The binder covered a surface of strands and loops, bordered by helix, on a type I restriction modification DNA specificity domain-containing protein from Bacillota. Every structure and effect described here was computed, not measured.

Target sequence: MALCIIKSVMELGLQFVLTPERYNPKRRMDISDDDGVLLSDIISLSDNTITMKNASGVECYQINTSDAMGGYLKIPQQKVILNSNKKILQQGDVIISRLRPYLRQVAYVDIEKKDGLLVASTEFYVMRSRNNKSIAFLVPFLLSDVVQNVFVNSVEGSQHPRFKEDDLLNLVVPRSIFDARDSISKKIVNAIQNYRIYENGIIEETSQVNAIFSQQKK

Starting binder: SDEEDTLVFLDKNDDGKTSLALVLAKKEKTARRVSRRLLKAFEEAGEEVEFTVTKSGKHWLAQFKRLN

Predicted starting complex, target first:
């Protein structure tokens, strides 16, 4: 089905500038289903990159590593001109910065921008569901002490410690967590939505108070 | 030409359904023309999609979304 779409683009006579991430290297065959599910069997890493070379002058909503806040994604309010190569995000993605994993720069991409691209630093690994089921349950999995210790041990001895793609893809999701993934994902999505409601409420009421003070300056 | 400067990003998940589709073009008419042809290709492949076109700095962006 996707092959038909590619052929149709080629029939338009366009230069096909596809940056598809081939999904994932070979499935890991040494992990039993009874022990859990290999992360690379649940997600693929997306590397759909927009570059300064091919898209100079494009405006995007740009995510830095500090905008991933322990599950929550702080999204900028304004598009800015692309200032470096960035990875394209989609609603439903889970992102994690490979740099300094103890900072817990993990986020679920809960928002869709309809007026522009949402893009992120190339320091992020962008995890996309292989089958459209929610992967938001990976947020608490990635933040867990067990997984965080794996990352810490993987980056040992570096001033700018980074873990590699294989350190992520070789993680095993315990069967009990995998079996509960839909329930966990719903709870994570709800928690993120509640935090957005909280944040917006404070911003809104503060703005109203500021407007009152401005009127009183008269 | 305008079409030579047009970028198409296209990706799929394991079931062959489109996970990403977008068009970046320097002119609005080019973005719409390419996107209408892609829409036809999607419909022929049995994918129900829509697209929206917005200005994004020096480019025009078409973003495709599945309807179901």
């Amino acid at each position: 089905m996707a092959l038909c779409i590619i052929k149709s683009v080629m029939e338009l006579g366009l230069q096909f500038v596809l940056t598809p991430e081939r999904y994932n290297p070979k499935r890991r065959m040494d992990i039993s289903d009874d022990d859990g599910v290999l992360l690379s069997d649940i997600i693929s890493l997306s590397d759909n990159t927009i570059t300064m070379k091919n898209a100079s002058g494009v405006e995007c909503y740009q995510i830095n590593t500090s905008d991933a806040m322990g599950g929550y994604l702080k999204i900028p309010q304004q598009k800015v001109i692309l200032n470096s190569n960035k990875k394209i995000l989609q609603q439903g993605d889970v992102i994690i910065s490979r740099l300094r994993p103890y900072l817990r720069q993990v986020a679920y991409v809960d928002i869709e921008k309809k007026d522009g691209l949402l893009v992120a630093s190339t320091e992020f690994y962008v995890m996309r569901s292989r089958n459209n089921k929610s992967i938001a349950f990976l947020v608490p999995f990635l933040l867990s002490d067990v997984v965080q210790n794996v990352f810490v041990n993987s980056v040992e001895g570096s001033q700018h410690p980074r873990f590699k793609e294989d350190d992520l893809l070789n993680l095993v999701v315990p069967r009990s967590i995998f079996d509960a993934r839909d329930s966990i994902s719903k709870k994570i999505v709800n928690a993120i939505q509640n935090y957005r409601i909280y944040e917006n409420g404070i911003i809104e009421e503060t703005s109203q108070v500021n407007a009152i003070f401005s009127q009183q300056k008269k | 030409s305008d079409e030579e400067d047009t970028l198409v990003f296209l990706d799929k998940n394991d079931d062959g359904k489109t996970s990403l589709a977008l068009v970046l073009a320097k002119k609005e008419k080019t973005a719409r023309r390419v996107s209408r042809r892609l829409l036809k290709a999607f419909e022929e492949a049995g994918e129900e999609v829509e697209f929206t076109v917005t200005k994004s700095g020096k480019h025009w962006l078409a973003q495709f979304k599945r309807l179901n």

In the starting model, the binder's four strands and their loops lay against target residues including Asn48, Asn54 to Glu59, Ile88, Gln90, Glu112 to Leu117 and Arg130. Each step made one substitution in the parent sequence, the best binder up to that point, and was compared with it.

## Step 1: position 61

Changing leucine 61 to phenylalanine gave a much worse predicted binder. In the fourth strand, leucine had rested against target Gly116 and Leu117. The variant could not be placed reliably, suggesting that this site did not accommodate the larger, rigid ring.

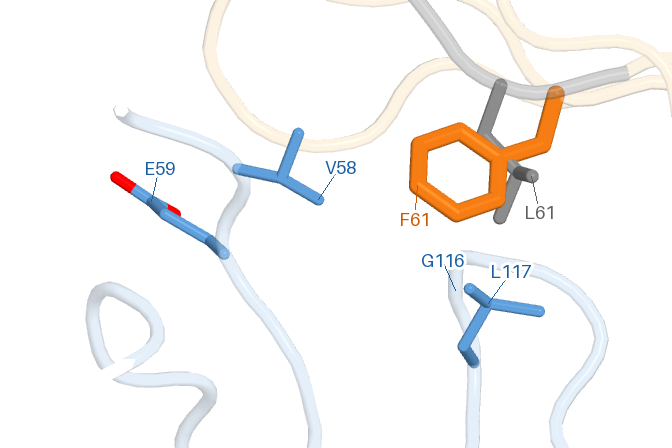
Leucine 61 to phenylalanine near target Val58, Glu59, Gly116 and Leu117, with the old side chain gray, the new one orange and target residues blue. The close-ups each come from a single predicted structure, whose polar contacts are dashed; the text counts only contacts that most of the models share.

## Step 2: position 37

With arginine 37 changed to lysine, predicted binding was about the same, and the parent was kept. This helix residue lost its contact with target Leu12, while binder Leu22 gained one with target Ile88. The Leu12 contact appeared dispensable.

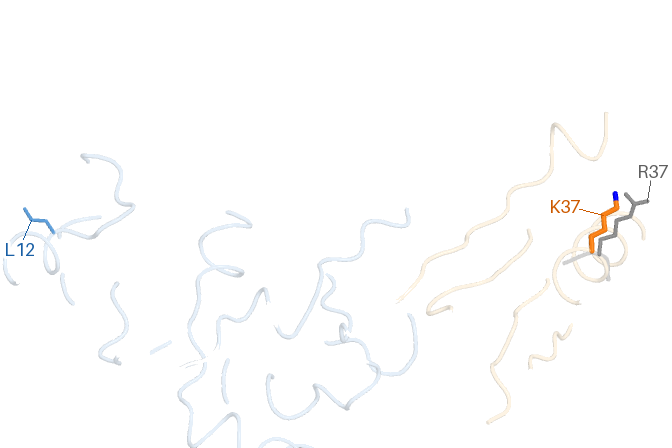
Arginine 37 to lysine near target Leu12.

## Step 3: position 13

Modelled binding after asparagine 13 to isoleucine was weaker. The loop asparagine had hydrogen bonded to target Asn132, whereas isoleucine only packed against Asn131 and Asn132. The binder shifted, and its Asp11 traded a hydrogen bond to target Asn48 for a salt bridge to Arg128. Binder Leu22 gained contacts with target Ile88 and Leu117, but these apparently did not offset placing a hydrophobic group beside polar amides.

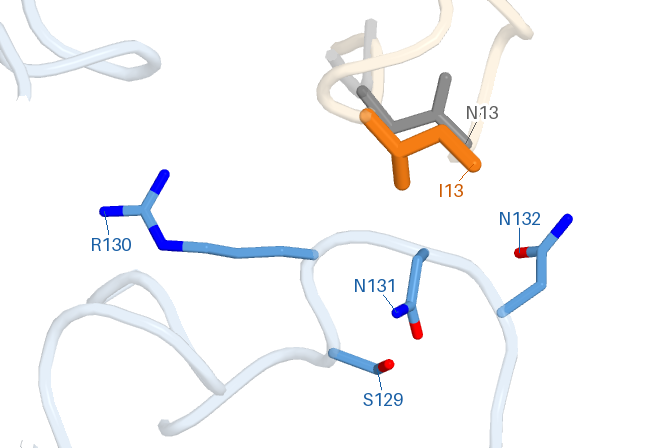
Asparagine 13 to isoleucine near target Ser129 to Asn132.

## Step 4: position 20

For leucine 20 to alanine, the predicted binding outlook was strongly negative. This second-strand leucine had lain against target Asn48 and Gln90, and no dependable binding arrangement emerged without it. A methyl group was probably too small to fill the space.

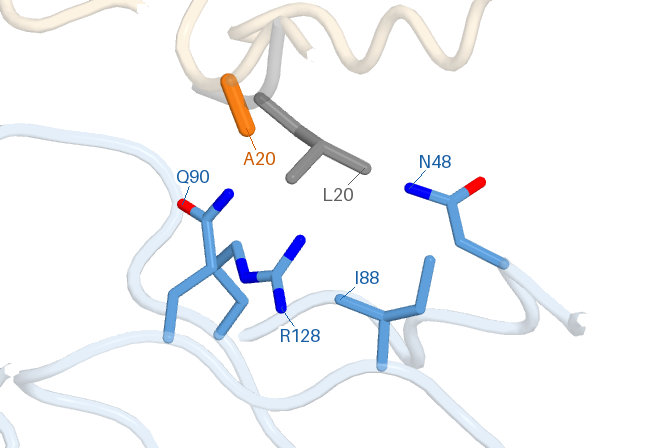
Leucine 20 to alanine near target Asn48, Ile88, Gln90 and Arg128.

## Step 5: position 59

Changing histidine 59 to phenylalanine gave a better predicted binder, which became the parent sequence. The new fourth-strand ring kept histidine's contacts with target Ala55 and Val58 and added Gly57. A nonpolar face plausibly suited these small and hydrophobic residues. Elsewhere, binder Leu22 reached target Ile88, and binder Asp11 lost its hydrogen bond to target Asn48.

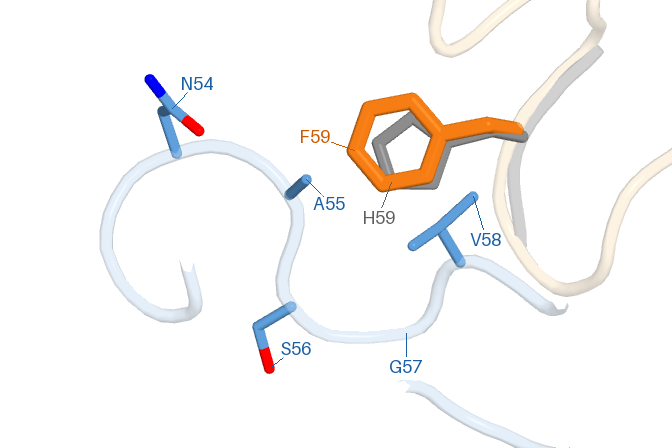
Histidine 59 to phenylalanine near target Asn54 to Val58.

## Step 6: position 14

With aspartate 14 changed to glutamate, computed binding was similar, and the substitution was not retained. The binder shifted, and this loop residue lost its salt bridge to target Arg130 but kept the packing and the backbone-to-backbone hydrogen bond. Those contacts may have mattered more than the charge pair.

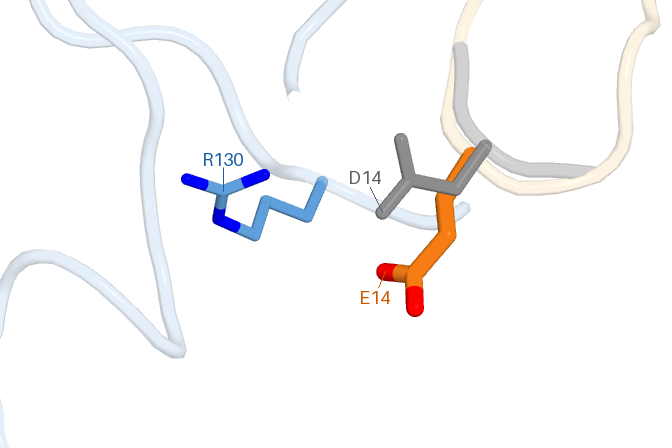
Aspartate 14 to glutamate beside target Arg130, with the old binder laid onto the new pose.

## Step 7: position 61

Predicted binding after leucine 61 to alanine was far weaker. Alanine lost target Gly116 and only grazed Leu117. The shifted binder added contacts from its Phe9 to target Ile50 and from its Gln63 to target Leu117, without making up the loss. Together with step 1, this suggested a close size requirement.

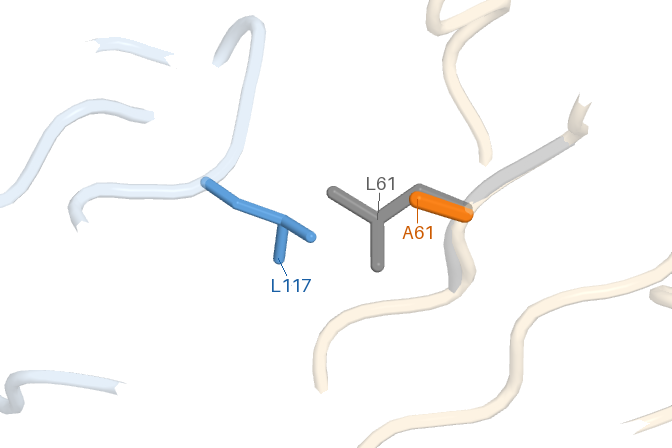
Leucine 61 to alanine beside target Leu117, with the old binder laid onto the new pose.

## Step 8: position 14

The computed outlook for aspartate 14 to tryptophan was strongly negative. No convincing complex was obtained, so the fate of the contacts with target Arg130 was unclear. Since glutamate had been tolerated, the site probably disfavored the bulky, uncharged ring.

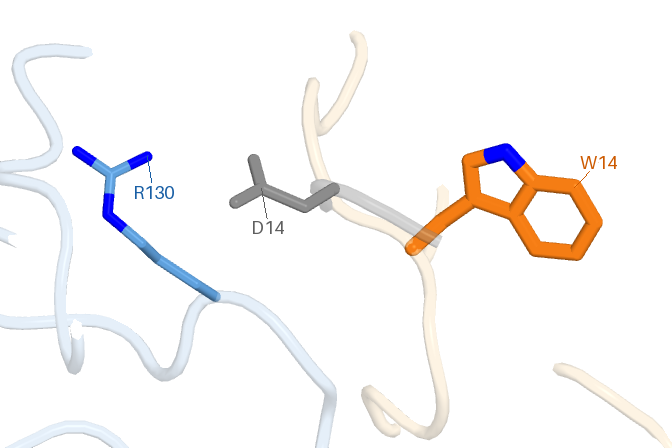
Aspartate 14 to tryptophan beside target Arg130, with the variant laid onto the earlier design's pose.

## Step 9: position 7

Changing leucine 7 to asparagine gave a worse predicted binder. The binder moved, and this first-strand residue exchanged packing against target Asn54 for a hydrogen bond to its backbone. The bond apparently could not replace leucine's nonpolar surface.

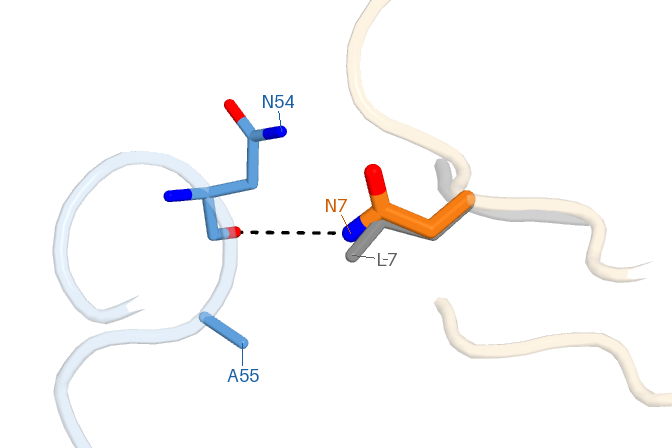
Leucine 7 to asparagine near target Asn54 and Ala55.

## Step 10: position 59

With phenylalanine 59 changed to valine, modelled binding was much weaker. Valine touched target Val58 but no longer reached Ala55 or Gly57, and the return of binder Asp11's hydrogen bond to target Asn48 did not compensate. Both histidine and phenylalanine fared better, implying that a ring's reach mattered beyond hydrophobicity alone.

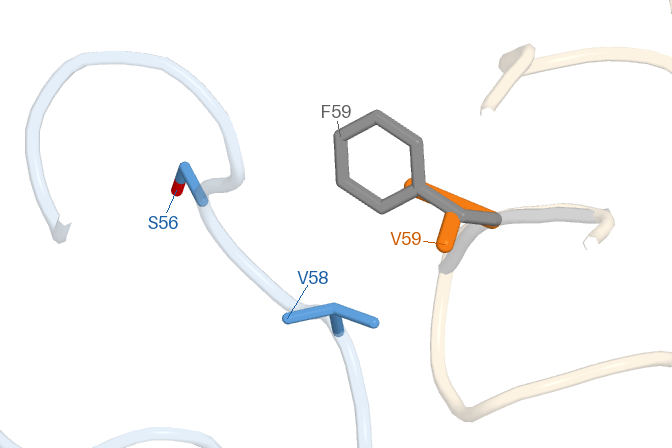
Phenylalanine 59 to valine near target Ser56 and Val58, with the old binder laid onto the new pose.

## Step 11: position 20

Predicted binding after leucine 20 to phenylalanine was stronger, and the substitution was carried forward. The ring retained target Asn48 and Gln90 and also reached Ile88. As the binder shifted, its Phe9 met target Ile50, and its Asp11 gained a hydrogen bond to target Asn48 and a salt bridge to Arg128. The progression from alanine through leucine to phenylalanine suggested that filling this space helped seat the binder.

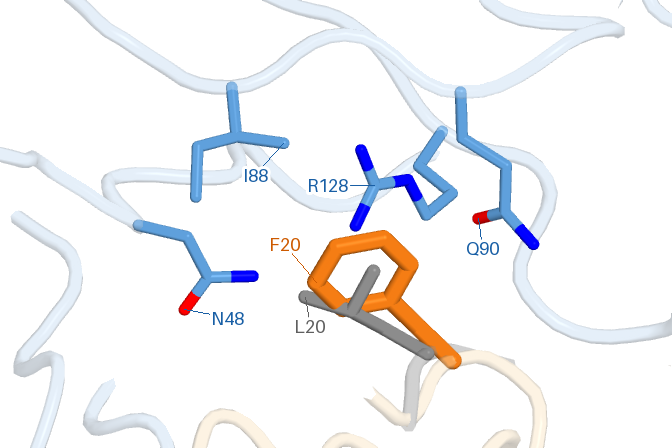
Leucine 20 to phenylalanine near target Asn48, Ile88, Gln90 and Arg128, with the old binder laid onto the new pose.

## Step 12: position 54

The predicted outlook for threonine 54 to valine was neutral, and the parent stood. These similarly shaped residues both packed from the third strand against target Asp115, so the hydroxyl seemed unnecessary. A shift removed binder Lys55's backbone hydrogen bond to target Lys79 at little apparent cost.

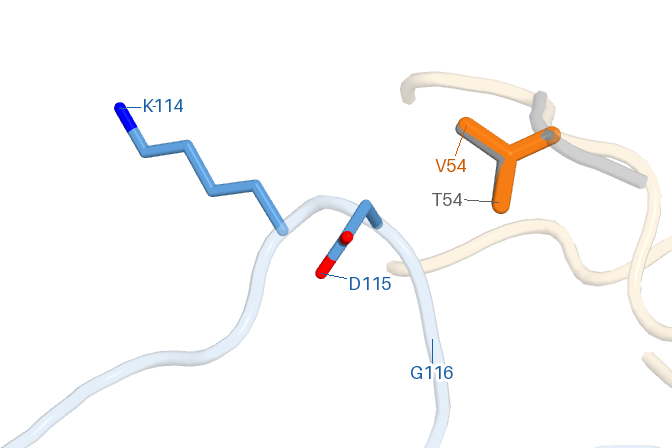
Threonine 54 to valine near target Lys114, Asp115 and Gly116.

## Step 13: position 18

Changing threonine 18 to valine gave a worse predicted binder. Neither loop residue made a persistent target contact, so the effect was probably indirect. The binder shifted, losing its Ser19 backbone hydrogen bond to target Gln90 and its Phe20 packing on target Asn48. These losses may have outweighed gains at target Lys114, which formed a salt bridge with binder Glu50 and a backbone hydrogen bond with binder Thr52, and was no longer near the like charge of binder Lys65.

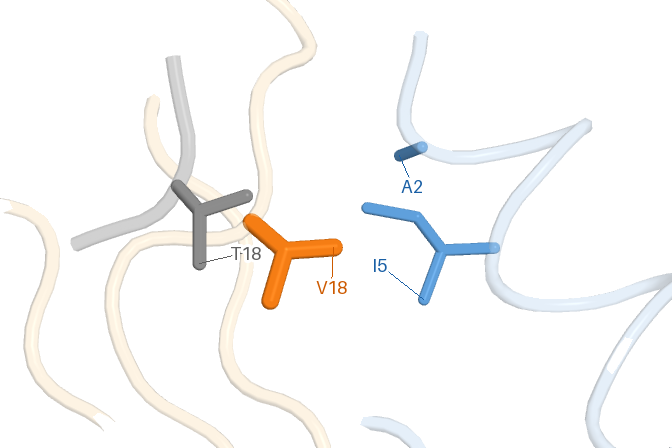
Threonine 18 to valine, shown with target Ala2 and Ile5.

## Step 14: position 22

With leucine 22 changed to valine, computed binding was stronger, and this variant became the parent sequence. The smaller second-strand residue kept target Leu117 but gave up Ile88, and the binder moved. The contacts alone did not explain the gain, although valine generally favors strands and may have left more room for binder Phe20.

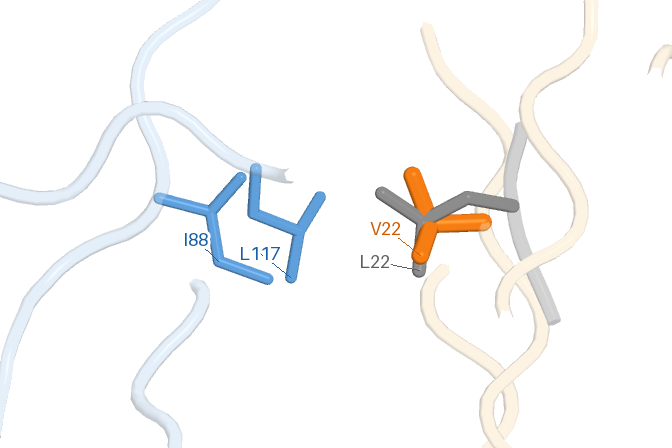
Leucine 22 to valine near target Ile88 and Leu117.

## Step 15: position 41

Modelled binding after alanine 41 to leucine was essentially unchanged, and alanine was kept. Neither residue engaged the target consistently from this helix position. A new contact between binder Asn13 and target Asn131 brought no evident benefit.

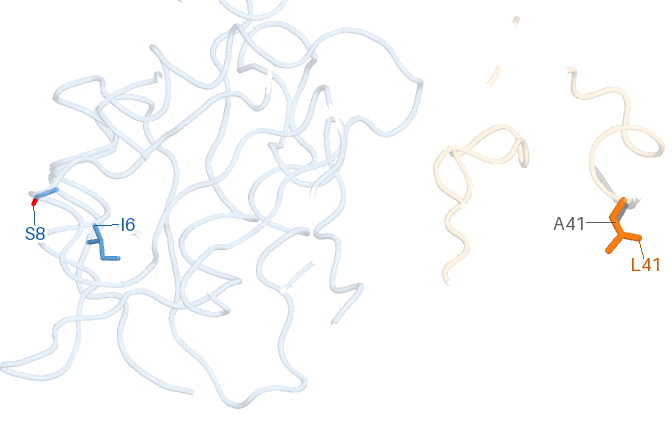
Alanine 41 to leucine, shown with target Ile6 and Ser8.

## Step 16: position 7

For leucine 7 to arginine, the predicted outlook was negative. Arginine still packed against target Asn54, so the contacts did not account for the decline. Taken with the asparagine variant, the result suggested a preference for a nonpolar side chain.

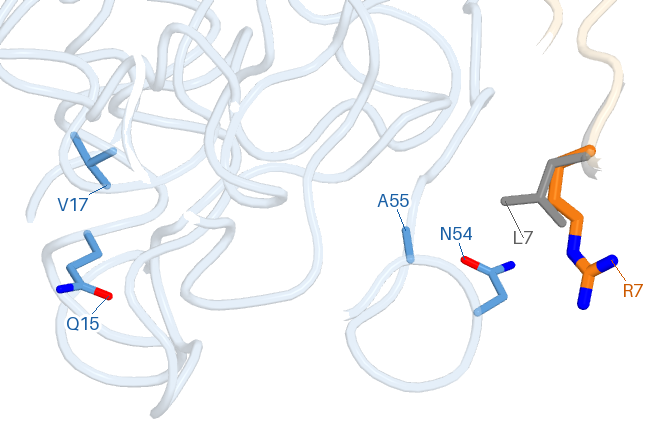
Leucine 7 to arginine near target Gln15, Val17, Asn54 and Ala55.

## Step 17: position 54

Threonine 54 to valine, now in the updated parent, again gave a neutral prediction and was not adopted. As before, packing on target Asp115 persisted, while the binder shifted and its Lys55 lost the backbone hydrogen bond to target Lys79.

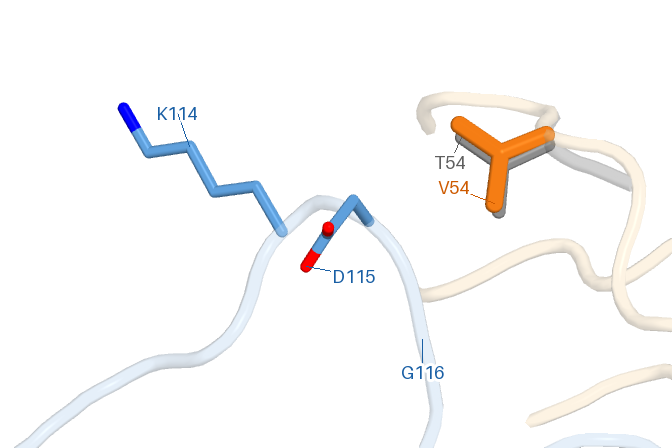
Threonine 54 to valine in the updated parent, near target Lys114, Asp115 and Gly116.

## Step 18: position 39

With leucine 39 changed to alanine, predicted binding was about the same, and the parent was retained. Neither side chain made lasting contact with the target, consistent with a helix position outside the interface.

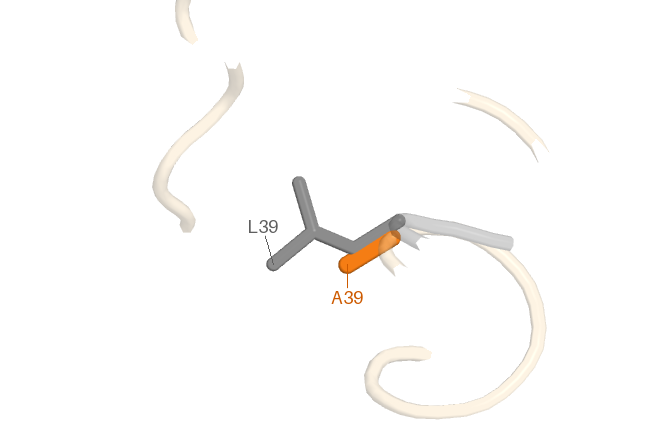
Leucine 39 to alanine, with no target residue close enough to be drawn.

## Final design and target preferences

The best design combined histidine 59 to phenylalanine, leucine 20 to phenylalanine and leucine 22 to valine. Its interface was modelled with confidence, and its predicted binding was far stronger than that of the starting binder.

Final binder: SDEEDTLVFLDKNDDGKTSFAVVLAKKEKTARRVSRRLLKAFEEAGEEVEFTVTKSGKFWLAQFKRLN

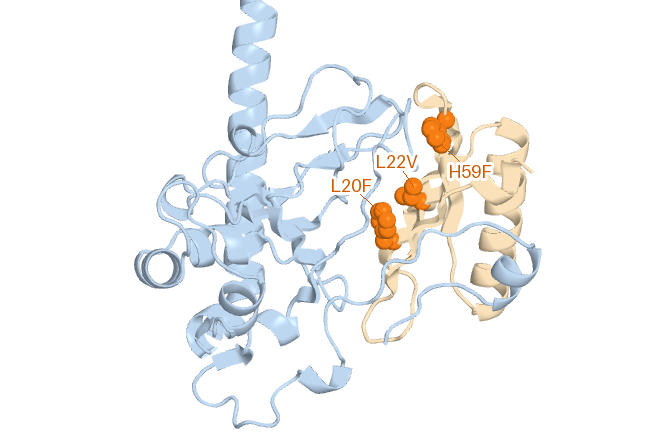
The final complex, with the target pale blue, the binder pale orange and side chains that differ from the start as orange spheres.

The predictions favored well-fitted hydrophobic side chains on the binder's strands: phenylalanine at 20 against target Asn48, Ile88 and Gln90, phenylalanine at 59 over target Ala55, Gly57 and Val58, and leucine at 61 against target Gly116 and Leu117. Valine was preferred to leucine at 22, beside target Leu117, and leucine to polar residues at 7, beside target Asn54.

In the binder's first loop, they favored asparagine at 13 facing target Asn132, either acidic residue at 14 facing target Arg130, and threonine at 18. Backbone hydrogen bonds from binder Ser56 and Lys58 to target Glu59 and Gly57, respectively, were present in both the starting and final models but were not tested directly. Binder positions 37, 39, 41 and 54 tolerated the changes tried.

The predictions argued against small side chains at binder positions 20, 59 and 61, bulky rings at 14 and 61, and hydrophobic replacements at 13 and 18.